How a nanobody meets a helical repeat protein, one change at a time

The target is a tetratricopeptide repeat protein from Fischerella thermalis, or possibly one domain of it. Proteins of this family are built from repeated pairs of helices and often serve as docking surfaces for other proteins. The binder is a nanobody, a single antibody domain that reaches its target mainly through three loops, CDR1, CDR2 and CDR3. Every structure and every outcome discussed here is computed by a model; nothing has been measured in a laboratory.

Target sequence: MNRGIAYYRQGKYDLAIADYNQTLSINSKSVDAYINRGIAYRRQGKYKLAIADYHRAISFTNTTCHTAFYQNKSDHT

Starting nanobody: QVQLQESGGGLVQAGGSLRLSCAASGSSISNYVGGWYRQAPGKQREFVAISLSSGTLYAGSVKGRFTISRDNAKNTVYLQMNSLEPEDTAVYYCNVFNSEADYWGQGTQVTVSA

Here is the predicted structure of the unmutated complex.
């Protein structure tokens, strides 16, 4: 996940998503990984995938507090 | 088409509260993901809060202090900001999106003085 956050900060969204996917293969209930992948999908304009990941993150938030790792990129247009 | 108008920003002392509103016009936003984002001077825009039909998500830095809500009858998304800190100083942007479209407000300035 930390490498994926670094890729995200560089605007390398495909590489970021690949690292988030690896995190999810190990822990399929990681709230932070779903949030971060959804944010990266959103930056790519893949809105359906982003929405699905946000729903998944919410479905697992019954566990104790998870901190979402979001490092913004300028995408306001 | 959806147009978003933010209001409620301003100057507030640390420890204070503000409530931001984002009134939507043109179409109902009940099917949209609603959200708030912010951009501080010298920093990149960051996620603050997202509201979906299944629940809400918050950035760790604001969890427990900020609450996103919506009133579909008024076609409006809100952000209640409590226990404000100088680090919360930013332009706050409202956003709605669905599977097909993405709309942004123009932003409202929030300034938190020590």
């Amino acid at each position: 996940m930390n490498r994926g956050i670094a890729y995200y900060r560089q605007g390398k969204y495909d590489l970021a998503i690949a690292d988030y996917n690896q995190t999810l293969s190990i822990n399929s209930k990681s709230v932070d990984a779903y949030i971060n992948r959804g944010i990266a999908y959103r930056r790519q304009g893949k809105y359906k995938l982003a929405i699905a990941d946000y729903h998944r993150a919410i479905s697992f938030t019954n566990t104790t507090c998870h901190t979402a790792f979001y490092q913004n990129k300028s995408d306001h247009t | 088409q959806v147009q978003l108008q933010e209001s409620g920003g301003g100057l507030v002392q640390a420890g204070g509260s503000l409530r931001l509103s984002c009134a939507a016009s043109g179409s109902s936003i009940s099917n949209y993901v609603g959200g708030w984002y912010r951009q501080a001077p010298g920093k990149q825009r960051e996620f603050v809060a997202i509201s979906l039909s299944s629940g809400t998500l918050y950035a760790g830095s604001v969890k427990g202090r900020f609450t996103i809500s919506r009133d579909n009858a008024k076609n409006t998304v809100y952000l209640q900001m409590n226990s404000l800190e100088p680090e919360d100083t930013a332009v706050y942007y409202c956003n709605v999106f669905n599977s097909e479209a993405d709309y942004w407000g123009q932003g409202t300035q929030v300034t938190v003085s020590a």

Residues are numbered sequentially along each chain, not by an antibody scheme. How does the starting design sit? It lies against helices of the target, over a surface that mixes greasy residues (Ile35, Ile39, Ile51, Ile58), aromatic ones (Tyr47, Tyr54) and positive charge (Arg42, Lys48). From CDR1, binder Val33 rests on target Ile51. From CDR2, Ile50, Leu52 and Leu57 cover Tyr54 and its neighbors, while Ser54 hydrogen-bonds to His55. From CDR3, Phe97 lies across Arg42, Tyr47, Ile51 and Tyr54, Ser99 meets Lys48, and Asp102 forms a salt bridge with Arg42. Binder framework residues Tyr37 and Phe47 help at the edge. Each mutant below is compared with the running best, the most favorable design found up to that point, and replaces it only if it is predicted to be better.

Begin in CDR2. Binder Tyr58 has no steady contact with the target. What happens if the change is Tyr58 to His, a smaller and more polar ring?

Prediction: no real difference. The mutant performs about as well in silico as the running best, which stays as it is. His58 also finds no steady partner on the target, although the modelled pose shifts. A likely reason is simply that a side chain with little to hold has little to lose.

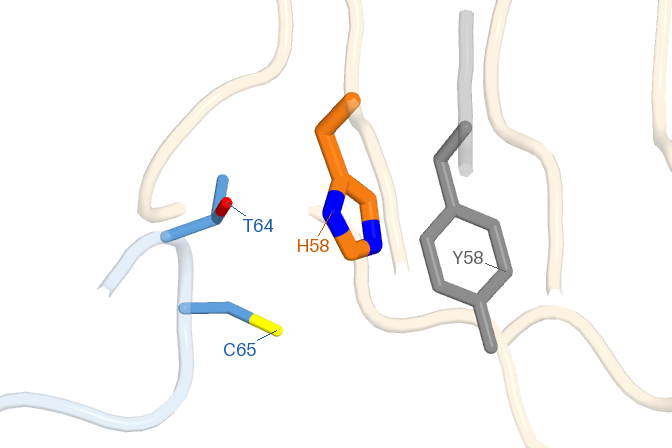
Close-up of Tyr58 to His, with the old side chain gray, the new one orange and target residues Thr64 and Cys65 blue. Here and below, any dashes link polar atoms that lie close in one sampled model; the text goes by what most predictions agree on, which may be fewer bonds.

Now go to CDR3, where binder Asp102 forms a salt bridge with target Arg42 and packs against Tyr47. How does the interface respond to Asp102 to Trp, which trades a small negative charge for a large aromatic ring?

Prediction: the mutant is a far poorer predicted binder, and the running best is kept. The model gives no pose for it that can be trusted, so new contacts cannot be described. The probable cause is the loss of the negative charge that faces Arg42, perhaps made worse by the bulk of Trp.

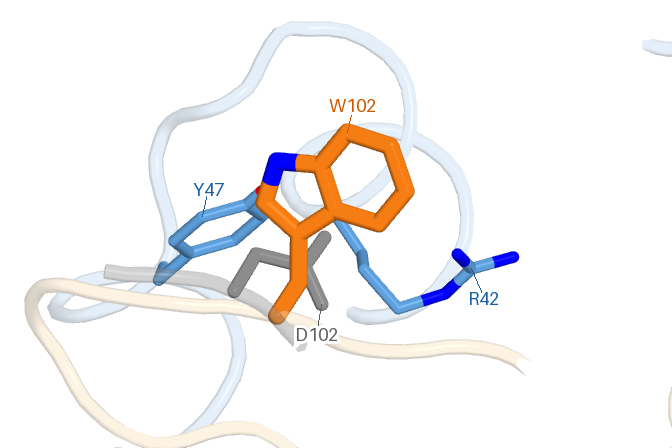
Close-up of Asp102 to Trp, with the old side chain gray, the new one orange and target residues Arg42 and Tyr47 blue.

Stay in CDR3. Binder Phe97 covers a broad patch of the target: Arg42, Tyr47, Ile51 and Tyr54. What does Phe97 to Leu do, keeping the side chain greasy but making it smaller and removing the ring?

Prediction: the mutant outperforms the running best in silico and takes its place. Leu97 still packs on Arg42, Tyr47 and Ile51 but gives up Tyr54. The pose shifts, binder Trp104 now packs on Arg42, and the hydrogen bonds from Tyr37 and Asn95 to Arg42 disappear. On contacts alone this is a mixed exchange, so they don't explain the gain; a smaller greasy side chain may simply fit this spot more easily.

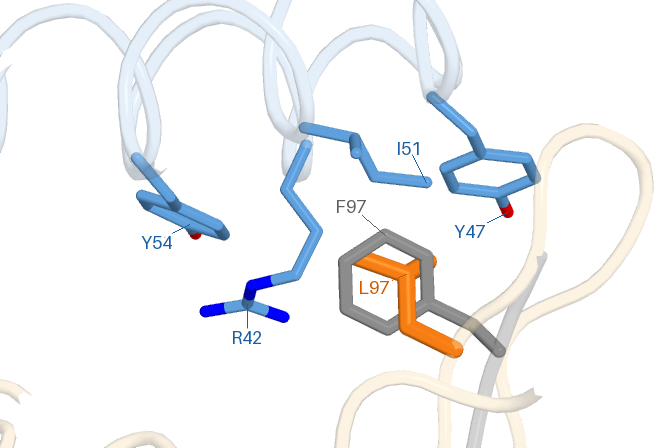
Close-up of Phe97 to Leu, with the old side chain gray, the new one orange and target residues Arg42, Tyr47, Ile51 and Tyr54 blue.

Turn to CDR1, where binder Val33 packs on target Ile51. What follows from Val33 to Ala, which trims the side chain but leaves it nonpolar?

Prediction: binding is weaker, and the change is not carried forward. Ala33 has no steady contact with the target. The inference is straightforward: the shorter side chain gives up greasy contact with Ile51.

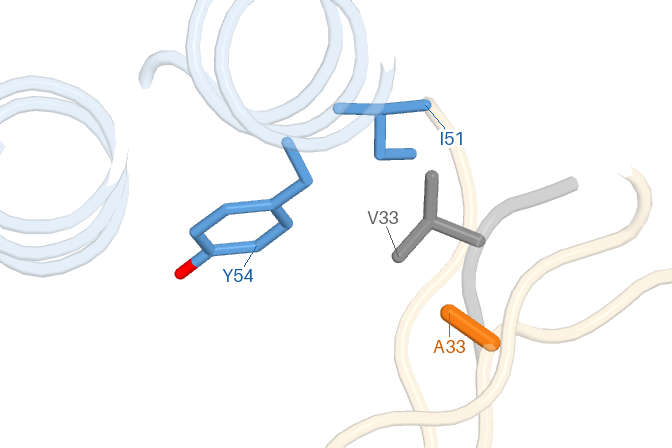
Close-up of Val33 to Ala, with the old side chain gray, the new one orange and target residues Ile51 and Tyr54 blue.

If trimming is one direction, what about the other? Consider Val33 to Trp, which puts a very large aromatic side chain where Val touches Ile51.

Prediction: the mutant underperforms in silico, and the running best remains. This happens although Trp33 touches more of the target, packing on Ile51, Tyr54 and His55. Tyr37 and Asn95 regain hydrogen bonds to Arg42, and Leu97 reaches Tyr54, but Leu52 loses His55 and Trp104 loses Arg42. Perhaps so large a side chain crowds its neighbors; the contact list by itself would not foretell the drop.

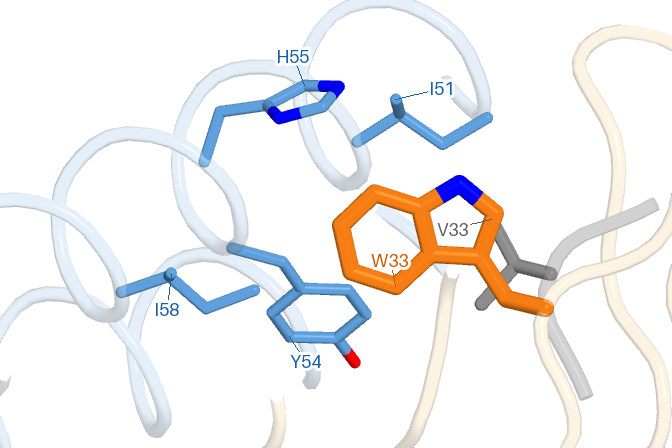
Close-up of Val33 to Trp, with the old side chain gray, the new one orange and target residues Ile51, Tyr54, His55 and Ile58 blue.

Next to Leu97 sits binder Asn98, which makes only light contact with target Tyr47 and Ile51. Does it matter if this polar residue becomes greasy, through Asn98 to Ile?

Prediction: the effect is neutral, and the running best does not change. Ile98 grazes the same two residues, Tyr47 and Ile51, just as lightly. The side chain probably sits too far out on the edge for its polarity to count for much.

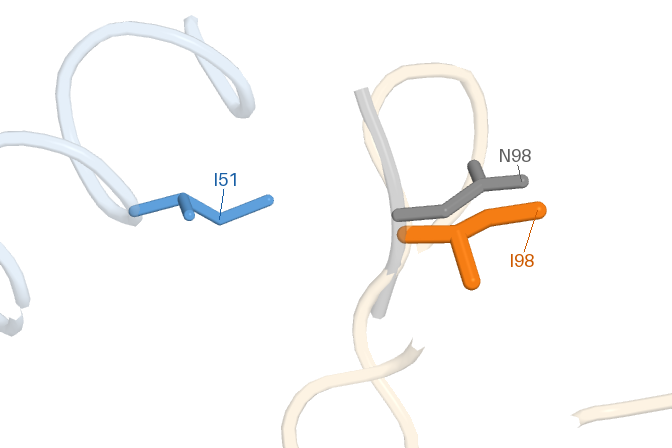
Close-up of Asn98 to Ile, with the old side chain gray, the new one orange and target residue Ile51 blue.

Return to binder position 97, where Leu now packs on Arg42, Tyr47 and Ile51. Arg42 is positively charged. What is the result of Leu97 to Asp, which offers it a negative charge?

Prediction: the effect is strongly negative, and the mutant is set aside. Asp97 does form a salt bridge with Arg42 and packs on it, yet its contacts with Tyr47 and Ile51 are gone. The pose shifts, and around it Val33 loses Ile51, Leu52 loses His55, and Ser99 moves from Lys48 to Tyr47. Ile50 gains Ile39, and the backbone of Asn98 gains a hydrogen bond to Arg42. A fair inference is that one more charge pair does not repay the greasy contact given up, especially as Asp102 already offers Arg42 a negative partner.

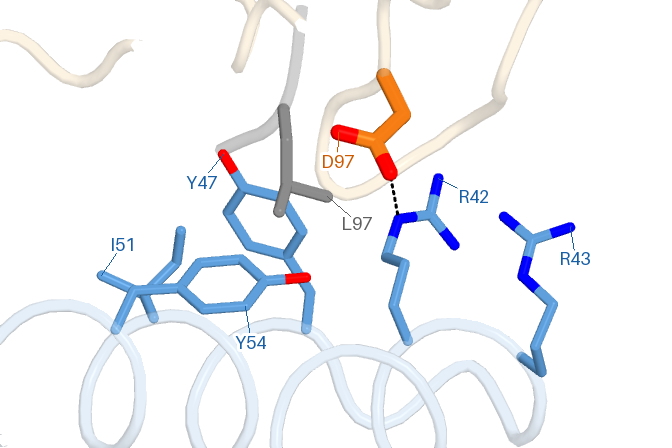
Close-up of Leu97 to Asp, with the old side chain gray, the new one orange and target residues Arg42, Arg43, Tyr47, Ile51 and Tyr54 blue.

In CDR2, binder Leu57 packs on target Ile35, Tyr54, Ala57 and Ile58. How much rests on it? The change is Leu57 to Ser, from greasy to small and polar.

Prediction: about the same as the running best, which therefore stands. Ser57 only brushes Val31, Ile35, Ile58 and Thr61. Meanwhile Val33 gains Tyr54, Tyr37 gains Ile39, and Ile50 gains Ile35. These new greasy contacts may make up for the ones that Leu57 gave.

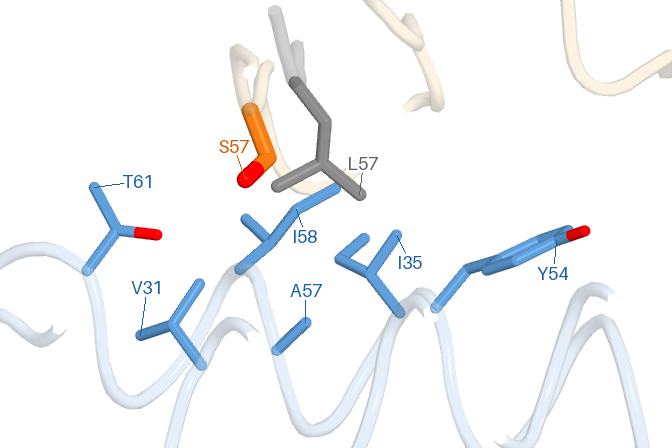
Close-up of Leu57 to Ser, with the old side chain gray, the new one orange and target residues Val31, Ile35, Tyr54, Ala57, Ile58 and Thr61 blue.

Two positions earlier in the same loop is Gly55, which lightly touches target Ile58. Glycine has no side chain and a flexible backbone; proline is rigid. What comes of Gly55 to Pro?

Prediction: the mutant is a poorer binder than the running best and is not kept. Pro55 packs more fully on Ile58, and Tyr37 packs on Arg42, but neighboring Ser54 loses its hydrogen bond to His55. The stiffer residue may disturb the loop enough to cost that bond.

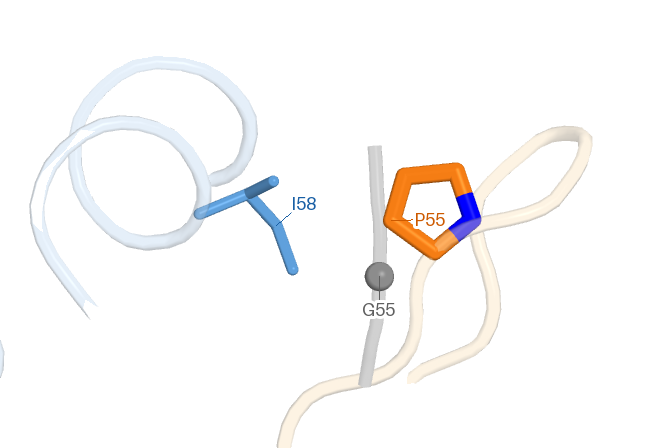
Close-up of Gly55 to Pro, with the old side chain gray, the new one orange and target residue Ile58 blue.

Back to binder Val33 and its contact with target Ile51. What if the side chain is removed altogether, with Val33 to Gly?

Prediction: the mutant ranks below the running best, which is retained. Gly33 has no steady contact with the target. As with Ala, the likely cost is the lost greasy contact with Ile51, and glycine may also loosen the loop.

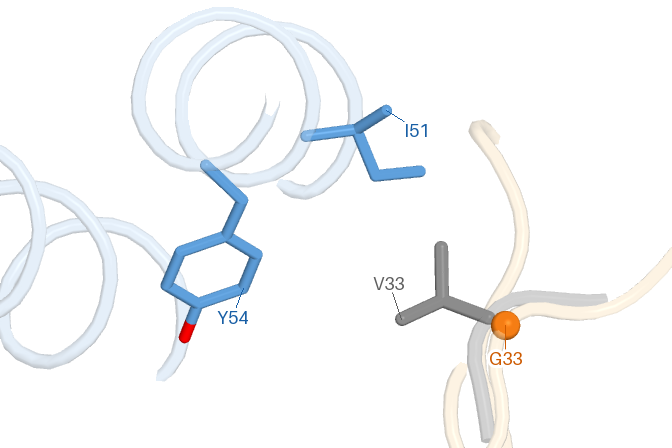
Close-up of Val33 to Gly, with the old side chain gray, the new one orange and target residues Ile51 and Tyr54 blue.

Position 97 has now held Phe, Leu and Asp. With Leu97 packed on target Arg42, Tyr47 and Ile51, what does Leu97 to Trp bring, greasy still but much larger?

Prediction: far weaker binding, so Leu97 stays. No reliable pose emerges, and the new contacts can't be read. Size is the plausible culprit, since Trp is the bulkiest side chain tried here.

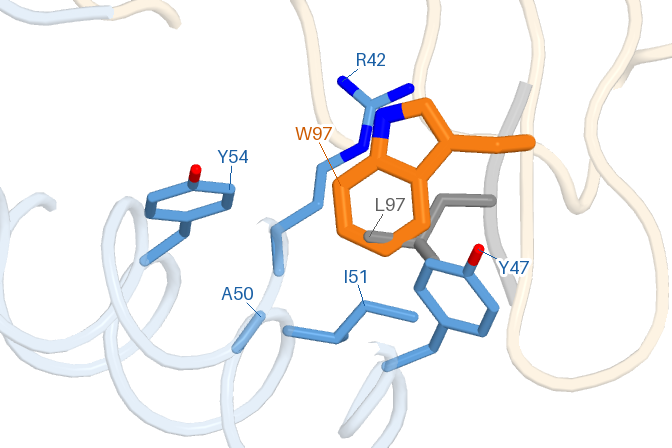
Close-up of Leu97 to Trp, with the old side chain gray, the new one orange and target residues Arg42, Tyr47, Ala50, Ile51 and Tyr54 blue.

Now a subtle one. Binder Leu52, in CDR2, packs on target Tyr54, His55 and Ile58. Leu52 to Ile keeps the same atoms but moves the branch point. Does shape alone make a difference?

Prediction: hardly any. The mutant is level with the running best and does not replace it. Ile52 keeps only His55 as a packing partner, and Leu97 loses Ile51, while Val33 gains Tyr54 and Asp102 gains a hydrogen bond to Tyr47. Losses and gains may roughly cancel, as the side chain stays equally greasy.

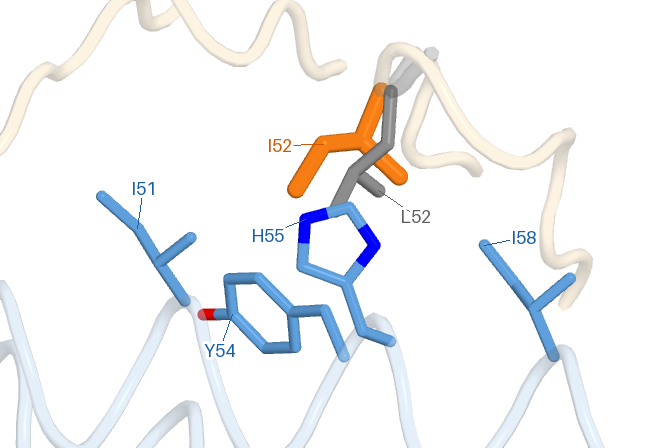
Close-up of Leu52 to Ile, with the old side chain gray, the new one orange and target residues Ile51, Tyr54, His55 and Ile58 blue.

Look again at binder Gly55, with its light touch on target Ile58. Gly55 to Tyr adds a large aromatic side chain instead of a rigid one. Where does that lead?

Prediction: the effect is negative, and Gly55 is kept. Tyr55 does pack on Ile58, and Tyr37 and Asn95 gain hydrogen bonds to Arg42. But the pose shifts, Ser54 loses its hydrogen bond to His55, and Leu57 loses Tyr54. The added bulk probably pushes the loop away from contacts it already had.

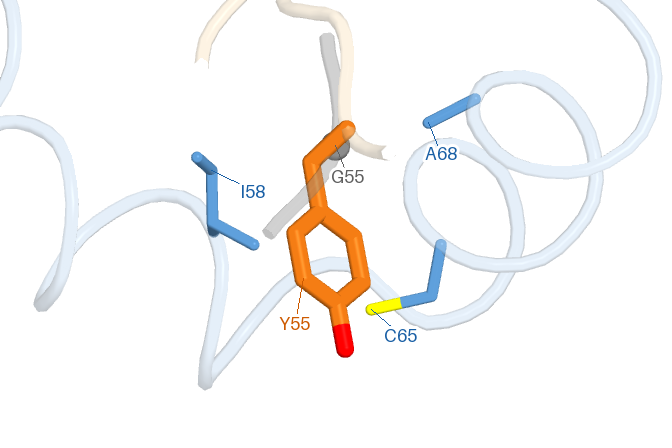
Close-up of Gly55 to Tyr, the old binder laid onto the new pose, with the old side chain gray, the new one orange and target residues Ile58, Cys65 and Ala68 blue.

What about the gentlest change yet at binder position 33? Val33 to Ile adds a single carbon to a side chain that packs on target Ile51.

Prediction: this mutant, too, underperforms the running best, and Val33 remains. Ile33 still packs on Ile51, and Tyr37 and Asn95 gain hydrogen bonds to Arg42, though Trp104 loses its packing there. The contacts don't explain the result; a tight fit around Val is possible but unproven.

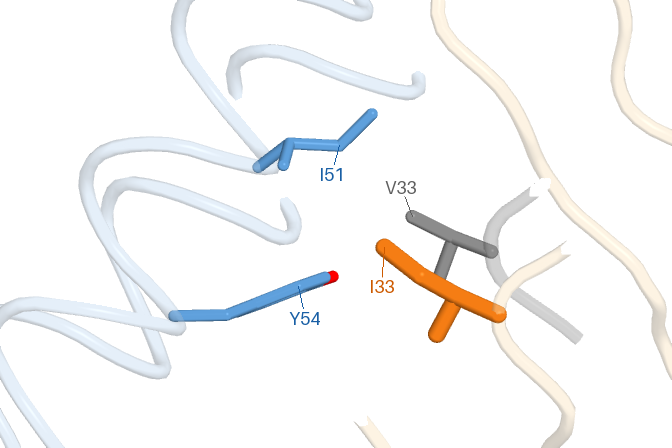
Close-up of Val33 to Ile, with the old side chain gray, the new one orange and target residues Ile51 and Tyr54 blue.

Beside Asp102 in CDR3 is Ala101, which only skims target Tyr47. What does Ala101 to Ile do, making a small greasy side chain a larger one?

Prediction: binding is stronger, and this mutant becomes the running best. Ile101 itself touches Tyr47 no more than lightly. The visible difference is next door, where Asp102 adds a hydrogen bond to Tyr47 while keeping its salt bridge with Arg42. Perhaps the larger residue helps to settle Asp102, but that is a tentative reading.

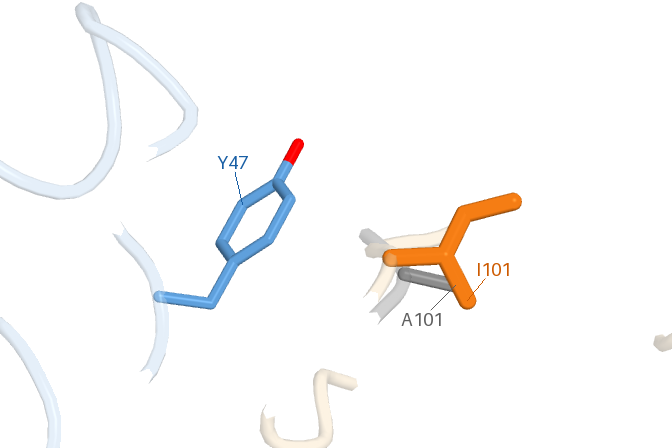
Close-up of Ala101 to Ile, the old binder laid onto the new pose, with the old side chain gray, the new one orange and target residue Tyr47 blue.

With Ile101 in place, an earlier question can be asked afresh. Val33 still packs on target Ile51. Does Val33 to Ala play out differently in this new setting?

Prediction: no, the mutant is again the weaker of the two, and Val33 is retained. Ala33 once more lacks any steady contact with the target. The same inference holds in both settings: the short side chain forfeits greasy contact with Ile51.

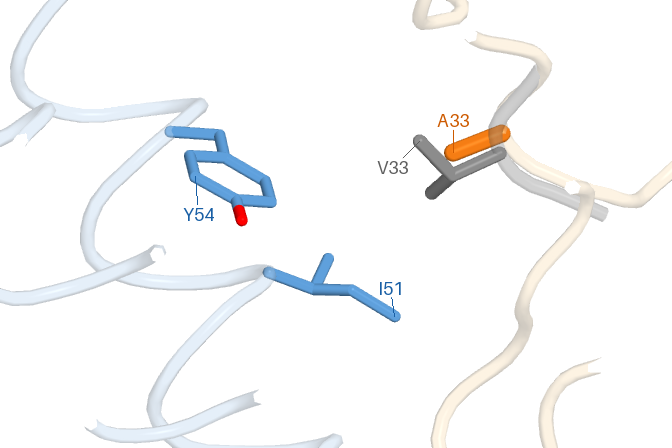
Close-up of Val33 to Ala with Ile101 present, with the old side chain gray, the new one orange and target residues Ile51 and Tyr54 blue.

Binder Ser99, in CDR3, packs on target Lys48. Ser99 to Thr keeps the hydroxyl and adds a methyl group. What changes?

Prediction: next to nothing in the ranking, so the running best carries on. Thr99 packs on Lys48 as Ser does. The pose shifts and Leu97 loses Ile51, with no clear penalty. The two side chains are close in size and polarity, which may be why they are interchangeable here.

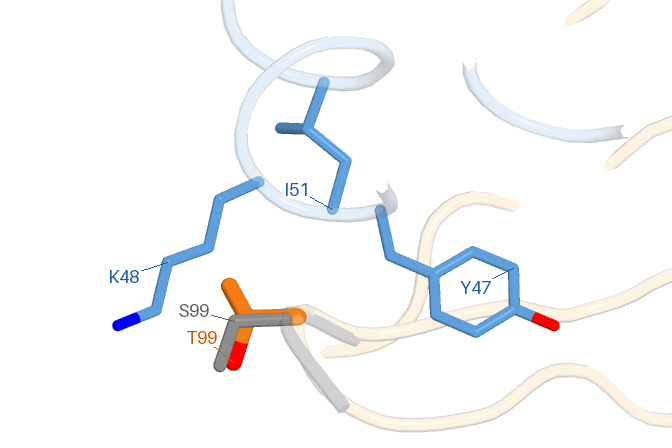
Close-up of Ser99 to Thr, with the old side chain gray, the new one orange and target residues Tyr47, Lys48 and Ile51 blue.

Finally, return to binder Asp102, which has a salt bridge with target Arg42 and both a hydrogen bond to and packing on Tyr47. Asp102 to Glu keeps the charge and lengthens the side chain. How does it fare?

Prediction: the mutant is a better binder in silico and becomes the running best. Glu102 keeps all of those contacts. Tyr37 now hydrogen-bonds to Arg42 and packs on it, while Leu97 no longer packs on Arg42. The likely reason is that the negative charge is preserved, with a little more reach.

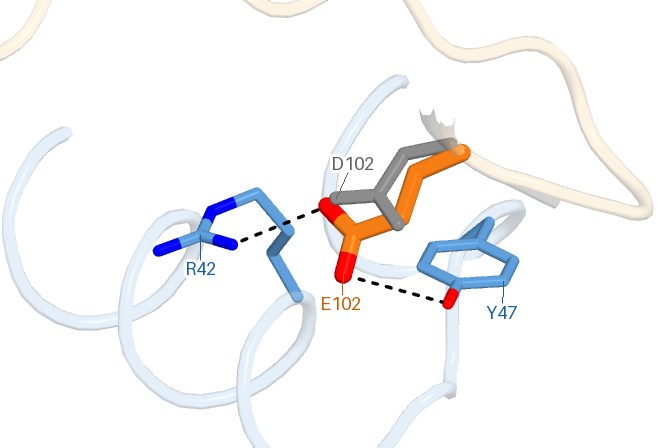
Close-up of Asp102 to Glu, with the old side chain gray, the new one orange and target residues Arg42 and Tyr47 blue.

That mutant is the overall best. It carries three changes from the start, Phe97 to Leu, Ala101 to Ile and Asp102 to Glu, and together they make it a far better predicted binder than the starting design.

Final nanobody: QVQLQESGGGLVQAGGSLRLSCAASGSSISNYVGGWYRQAPGKQREFVAISLSSGTLYAGSVKGRFTISRDNAKNTVYLQMNSLEPEDTAVYYCNVLNSEIEYWGQGTQVTVSA

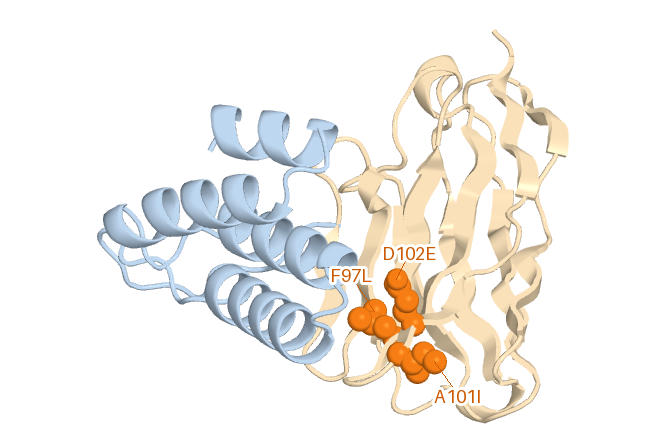
The whole final complex, with the target pale blue, the binder pale orange and the side chains that differ from the start shown as orange spheres.

So what does this target want from a binder? The predictions favor a negative charge at binder position 102, facing target Arg42 and Tyr47. Glu is preferred to Asp, and Trp fares very badly. At position 97 they favor a greasy side chain of moderate size: Leu beats Phe, while Trp and Asp both rank far below Leu. At position 33 they favor Val against Ile51, since Ala, Gly, Ile and Trp all do worse, though the contacts account clearly only for the two smaller ones. At position 101 the larger, greasy Ile is preferred to Ala, for reasons that remain uncertain.

In CDR2, the predictions favor leaving Gly55 alone. Pro and Tyr both gain packing on Ile58, yet both lose the neighboring hydrogen bond from Ser54 to His55 and rank lower. Other positions look tolerant of the single changes tried: Leu52 to Ile, Leu57 to Ser, Tyr58 to His, Asn98 to Ile and Ser99 to Thr. Tyr37, Phe47, Ile50 and Trp104 also touch the target in the final model, but none was varied, so their importance is untested.

The broader lesson is that more contact does not always mean stronger predicted binding. Trp33, Pro55 and Tyr55 all add packing and still rank lower. What the predictions favor here is a well-placed negative charge for Arg42, greasy side chains of modest size around Tyr47 and Ile51, and no added bulk at positions 33, 55 and 97.